Nanobody variants against the transcription factor Pcc1

The target is the transcription factor Pcc1 from Agaricomycotina: MSEPDAQWHRIVVRIPFASHKHATIAKQTIEVDAELQPQAVKRQLDVDDDTLIGSFETLTVRLARLAVNSFLENIDLVARTLAEFGDDAERGSDKEPAASIPAASR

The starting nanobody, numbered sequentially like the target, is: DVQLVESGGGLVQAGGSLRLSCAASGFTFRTLIEYWGRQAPGKGREWVSGIFVSAGYTAYASSVKGRFTISRDNAKNTLYLQMNNLKPEDTALYYCARVEKYPGQGYKYYWGQGTQVTVSS

Predicted structure:
């Protein structure tokens, strides 16, 4: 059977946040999305210190690209929202957050 | 499609309190973020407070921290903003917003038409 010979594509993406709290918020926000094709895409989210780790296994390269892109879009939303929620935009090791909150860009 | 309707605004004297509600109706799927914004006459929109729904993390703009409290009732699909010690500077149209994620789609942003809060000195 050709199923045992299928090559899974494996990708790990590591995203640093300003703190363990922020990485945990990101994990908890993103992990509620159910995987639409669980037989073809497997996702695991872990937090190590201040880093969110997304691990993906997919049956095709196209599925890997889609899964990683969706993850990065979720990360972008969460990071921008965390930056907007503070008194002063949280300034970790990166540049100042943009003032582009969802309600302001209509 | 989701519709958001704010209520609870009105005229209040400085130092007073109001509680805003934001009722959601229609088809919701995965609500990621909910927040309150406001817009004063002649000014741009300002973030007031937000919540990451699954994490339960809440945050506040510095101008309202300690005075406003955001909360939600998951069973009623309703977002609240308790506003205490109101100041004339809080006068604005207050609107709620949310970010939904539907299967196989990007984010969908929804916001209501707002409820007016007027704080007299």

Every structure and outcome here is a computed prediction, not an experimental measurement.

1. The first candidate makes the replacement G106R in the binder's CDR3, where glycine has no steady contact with the target. The predicted binding call is a gain, and this candidate becomes the parent. R106 packs against target E73 and forms a salt bridge with it, a likely source of the benefit. The pose also shifts: binder Y107 gains a hydrogen bond to target R80, while binder K101 packs against target D33 and loses its hydrogen bond to target S70.

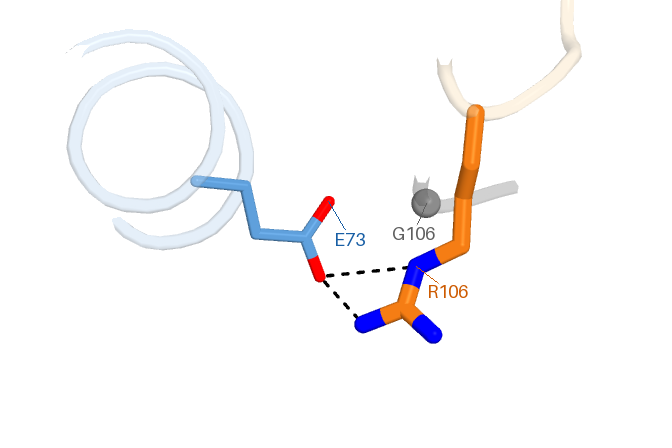
G106R beside target E73, with the old side chain gray, the new one orange and target residues blue. These views use one predicted model apiece and draw its polar contacts as dashes; the text counts only contacts that most of the models share.

2. F52L changes a CDR2 ring that lies against the target's helical residues I25, V78, T81 and L82. In summary, the prediction is a large setback, so the parent stands. No reliable pose emerges; leucine may be too small to cover this mostly nonpolar patch.

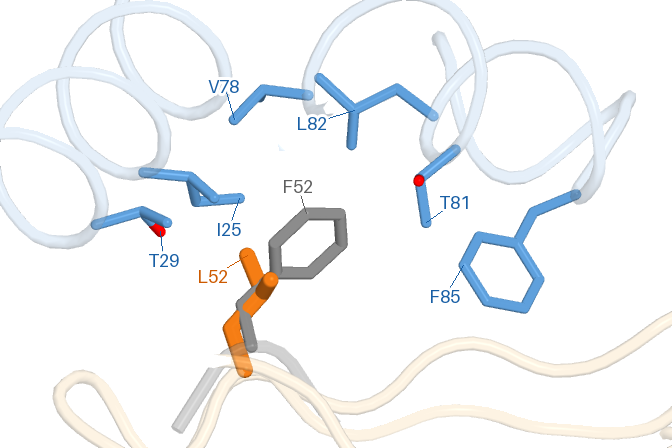
F52L overlaid on the parent's pose, among target I25, V78, T81 and L82.

3. Y57N replaces a CDR2 tyrosine that rests on target I25 and hydrogen-bonds to the backbone of target D88. With Y57N, predicted affinity falls sharply. The candidate cannot be placed with confidence, but asparagine plausibly lacks the reach and ring surface for those contacts.

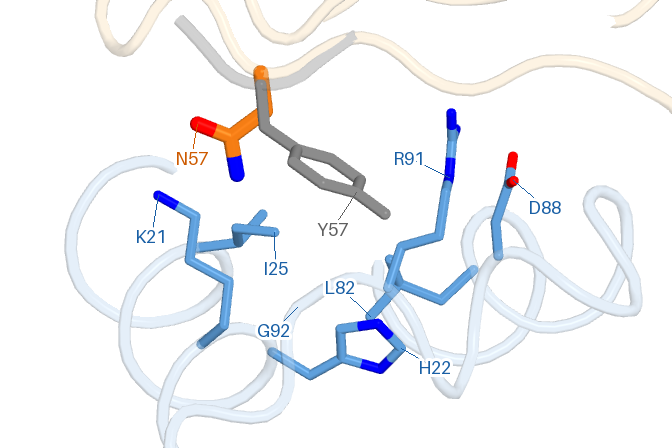
Y57N overlaid on the parent's pose, near target K21, I25, L82 and D88.

4. K101R alters the CDR3 lysine that packs against target D33 and pairs with its charge. Binding is expected to decrease relative to the parent. Yet in a shifted pose, arginine keeps the salt bridge and adds hydrogen bonds to target S70 and N74, though its packing on D33 goes. The contacts do not clearly explain the loss.

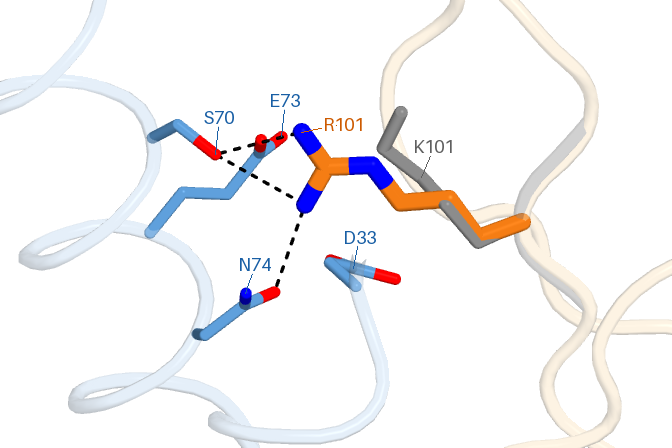
K101R with target D33, S70, E73 and N74.

5. A59R puts a long, positive side chain in CDR2, where alanine sits against target F85 and D88. The computed binding call is a heavy loss. The modelled complex is uncertain; a reasonable inference is that arginine does not fit, despite the nearby acid.

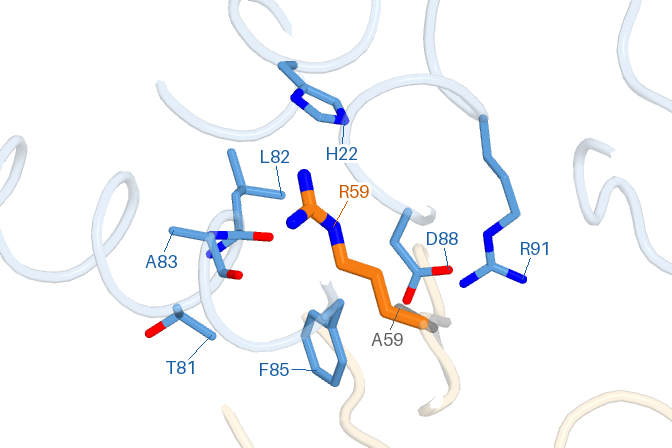
A59R overlaid on the parent's pose, near target F85, D88 and R91.

6. G104L adds a branched, nonpolar side chain to a CDR3 glycine that only grazes target L36. The predicted result is a major setback. No dependable pose is found, perhaps because the loop needs glycine's small size or backbone freedom.

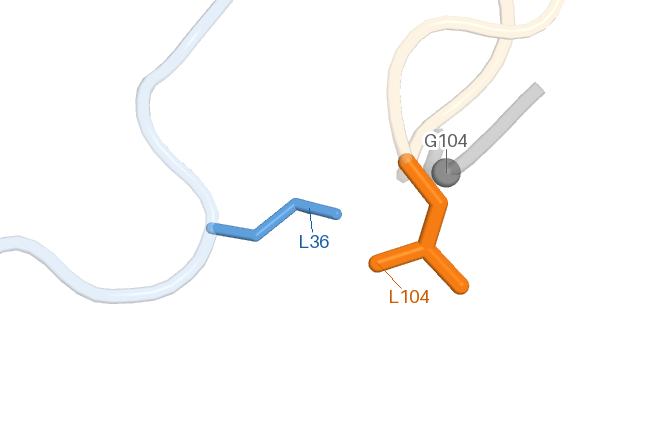
G104L overlaid on the parent's pose, beside target L36.

7. A59E places a negative charge where the binder's alanine meets target F85 and D88. Modelled affinity falls steeply, and the binding geometry is left unresolved. Since both charges fare badly here, size is the likelier shared problem, although glutamate may also repel target D88.

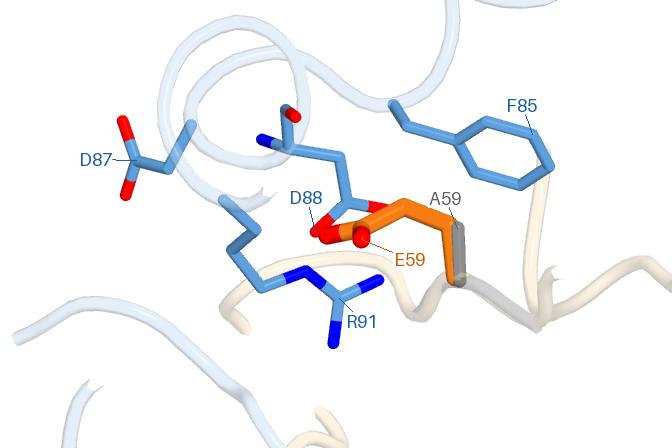
A59E overlaid on the parent's pose, near target F85, D87, D88 and R91.

8. K101L exchanges the binder lysine paired with target D33 for a nonpolar residue. Binding is expected to drop far below the parent's. There is no trustworthy pose to inspect, but leucine cannot form the salt bridge, which probably contributes.

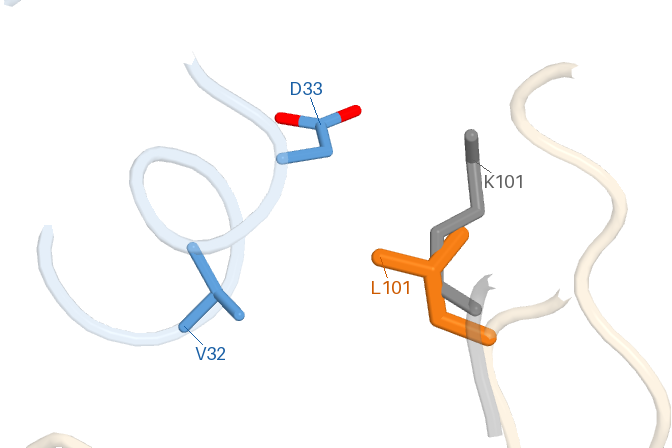
K101L beside target V32 and D33.

9. K101Y offers target D33 a ring and a hydroxyl in place of that same lysine. The predicted call is a large loss, again without a well-defined complex. A neutral hydrogen-bond donor apparently cannot stand in for the charge, which fits the milder cost of arginine.

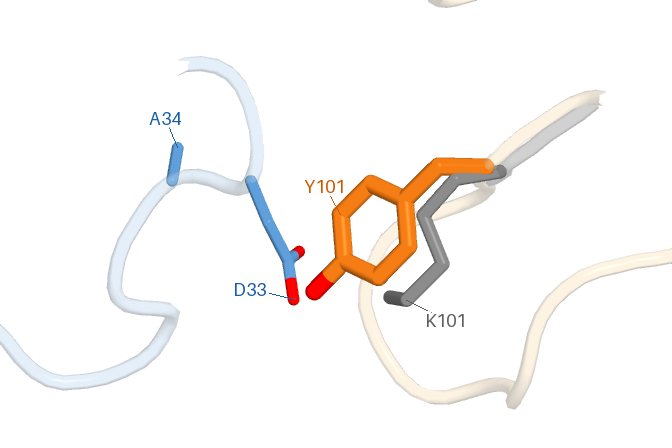
K101Y overlaid on the parent's pose, beside target D33 and A34.

10. S54A removes the hydroxyl from a CDR2 serine in light contact with target Q28, T29 and V32. In summary, the prediction is an improvement, and A54 joins R106 in the parent. The pose shifts, but alanine brushes the same residues, so the contacts leave the gain unexplained. Possibly the hydroxyl is partly shielded from water without finding a good partner.

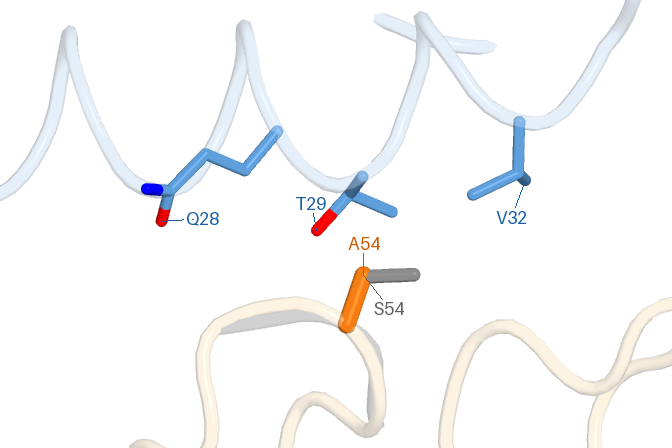
S54A with target Q28, T29 and V32.

11. F52Y adds a hydroxyl to the binder ring now surrounded by target I25, T29, V78, T81, L82 and F85. With F52Y, computed affinity falls a long way. No convincing pose results, suggesting that this patch has neither room nor a suitable partner for a polar tip.

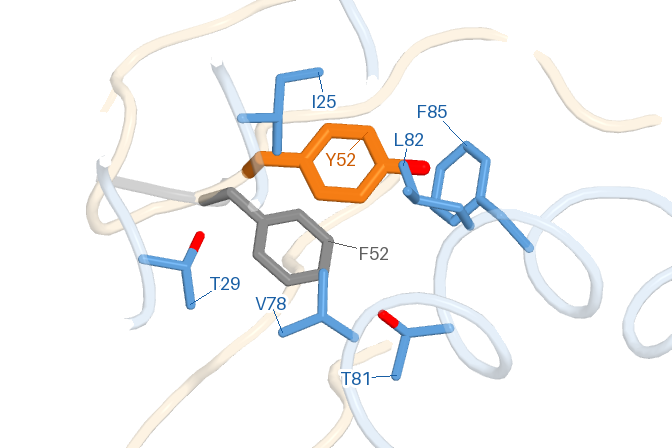
F52Y among target I25, T29, V78, T81, L82 and F85.

12. Y35K replaces a CDR1 tyrosine that leans on I101 in a target loop. Binding is expected to increase, and K35 is carried forward in the new parent. In the shifted pose, lysine lies along target E84 and forms a salt bridge with it, while binder P103 gains contact with target A34. The charge pair probably outweighs the packing lost here and at binder Y107 and Y109.

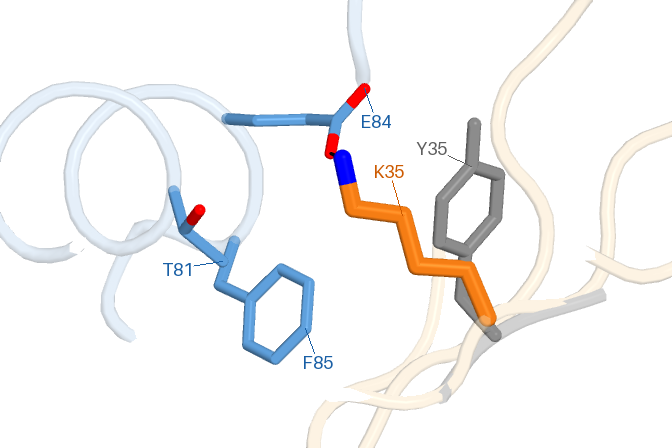
Y35K with target T81, E84 and F85.

13. Y107P changes a CDR3 tyrosine that touches target L77 and hydrogen-bonds to target R80. The predicted call is essentially no change, so the parent keeps Y107. Proline retains the L77 contact without the hydrogen bond, and binder Y109 also settles against L77. Either the bond matters little or the added packing compensates.

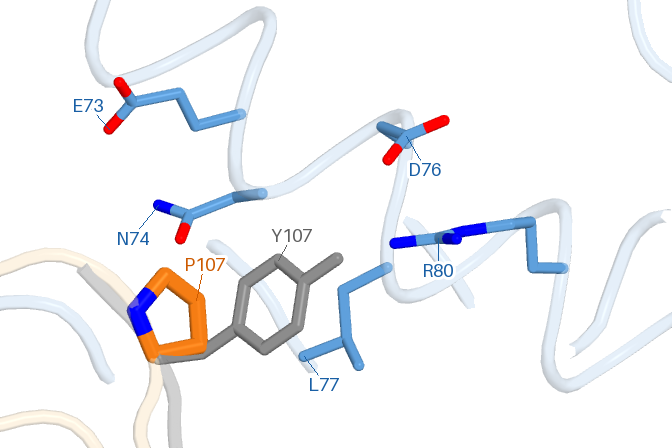
Y107P near target E73, L77 and R80.

14. I33A shortens a CDR1 side chain packed against target L77 and T81. The computed outcome is a severe setback. Alanine scarcely reaches T81, and the pose shifts so that binder L32 meets both target residues. That rearrangement apparently cannot make up for isoleucine's nonpolar bulk against the helix.

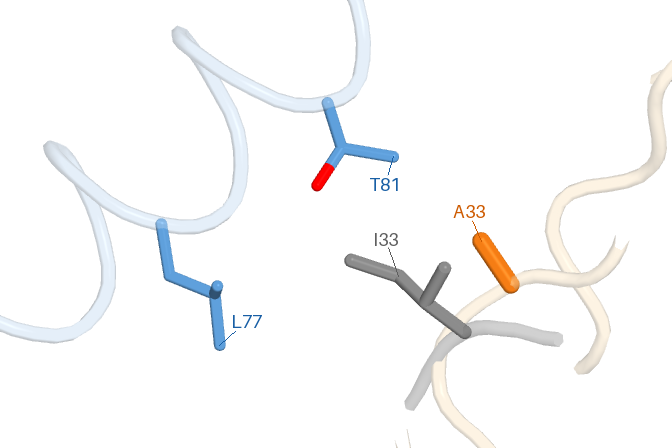
I33A beside target L77 and T81.

15. R106P replaces the binder arginine that lies against target E73 and forms a salt bridge with it. Predicted affinity stays about where it was, and R106 is retained. Proline hardly contacts E73, so the salt bridge alone may not explain the gain from G106R. Both arginine and proline restrict the backbone more than glycine does, which could steady the loop.

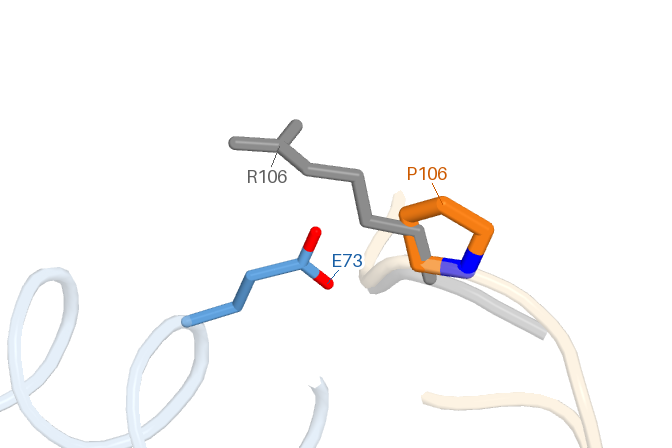
R106P beside target E73.

16. G104D puts an acid at the CDR3 glycine that skims target L36. Binding is expected to decrease relative to the parent. Aspartate makes equally faint contact, while the pose shifts and binder K35, P103 and R106 each lose some packing. As with leucine, a side chain here may disturb the loop's shape.

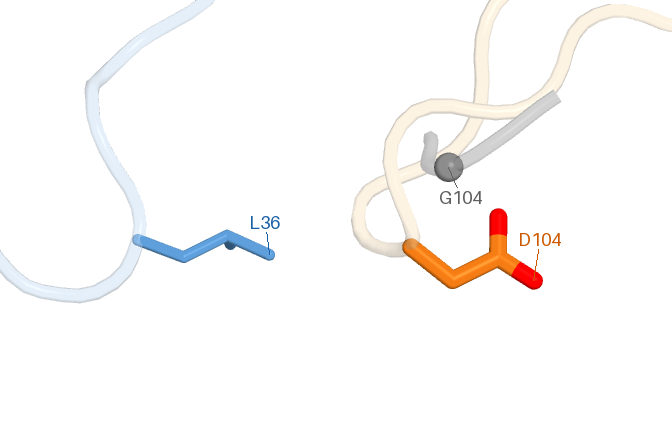
G104D beside target L36.

17. F52L returns on a parent now carrying A54 and K35, whose ring contacts target I25, T29, V78, T81, L82 and F85. The modelled binding call is a loss, though milder than before. In a shifted pose, leucine keeps much of the patch but misses T29 and V78, supporting the idea that it underfills the site.

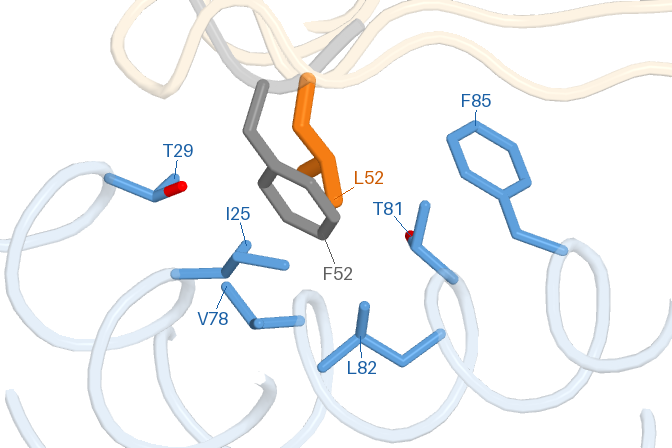
F52L among target I25, T29, V78, T81, L82 and F85.

18. F52W enlarges the binder's ring on that same patch. In summary, the prediction is a setback. Tryptophan reaches target A89 but gives up target T29, V78 and F85 as the pose moves. New hydrogen bonds, from binder W47 to target E84 and from the backbone of binder Y60 to target D88, seem not to offset the poorer fit.

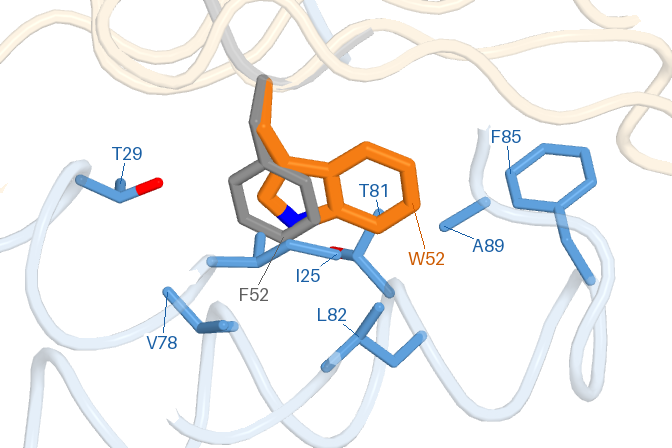
F52W among target I25, T29, V78, T81, L82, F85 and A89.

19. Y109F removes the hydroxyl from a CDR3 tyrosine that just reaches target L77. Predicted affinity stays roughly level, and the parent is kept. Phenylalanine packs against target L77 and P102, but these added contacts appear to bring little net benefit.

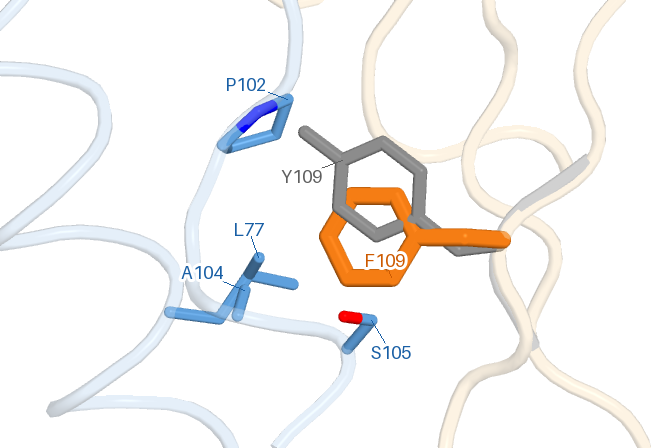
Y109F near target L77, P102, A104 and S105.

The best design in the series combines Y35K, S54A and G106R and is predicted to bind far better than the start: DVQLVESGGGLVQAGGSLRLSCAASGFTFRTLIEKWGRQAPGKGREWVSGIFVAAGYTAYASSVKGRFTISRDNAKNTLYLQMNNLKPEDTALYYCARVEKYPGQRYKYYWGQGTQVTVSS

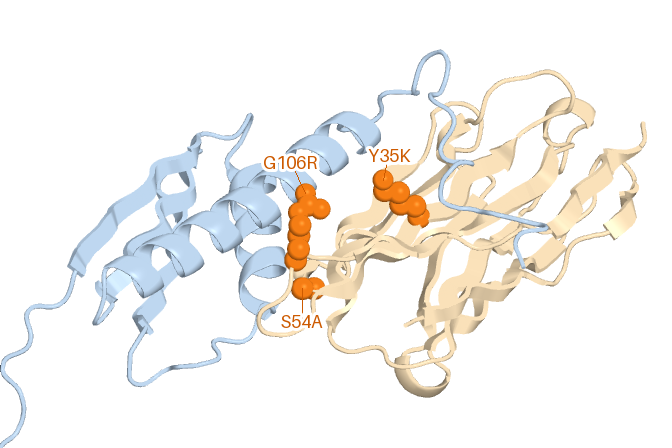
The whole final complex, with the target pale blue, the binder pale orange and the side chains that differ from the start as orange spheres.

The predictions favor a closely fitted nonpolar core against the target's helices. Binder position 52 does best with phenylalanine, covering target I25, T29, V78, T81, L82 and F85; leucine, tyrosine and tryptophan all fare worse. Binder I33 supplies bulk against target L77 and T81, and binder Y57 lays a ring against target K21, I25 and F85. Shrinking either is predicted to be very costly.

Around that core, the predictions favor positive side chains facing the target's acids: binder K35 with target E84, binder K101 with target D33, and binder R106 with target E73. Position 101 prefers lysine even to arginine, whereas 106 accepts proline. The binder also tolerates proline at 107 or phenylalanine at 109, each tested separately.

Elsewhere on the binder, small residues are favored: alanine at 54 and 59, and glycine at 104. The predictions argue against long, charged side chains at 59, added side chains at 104, and any loss of the positive charge at 101.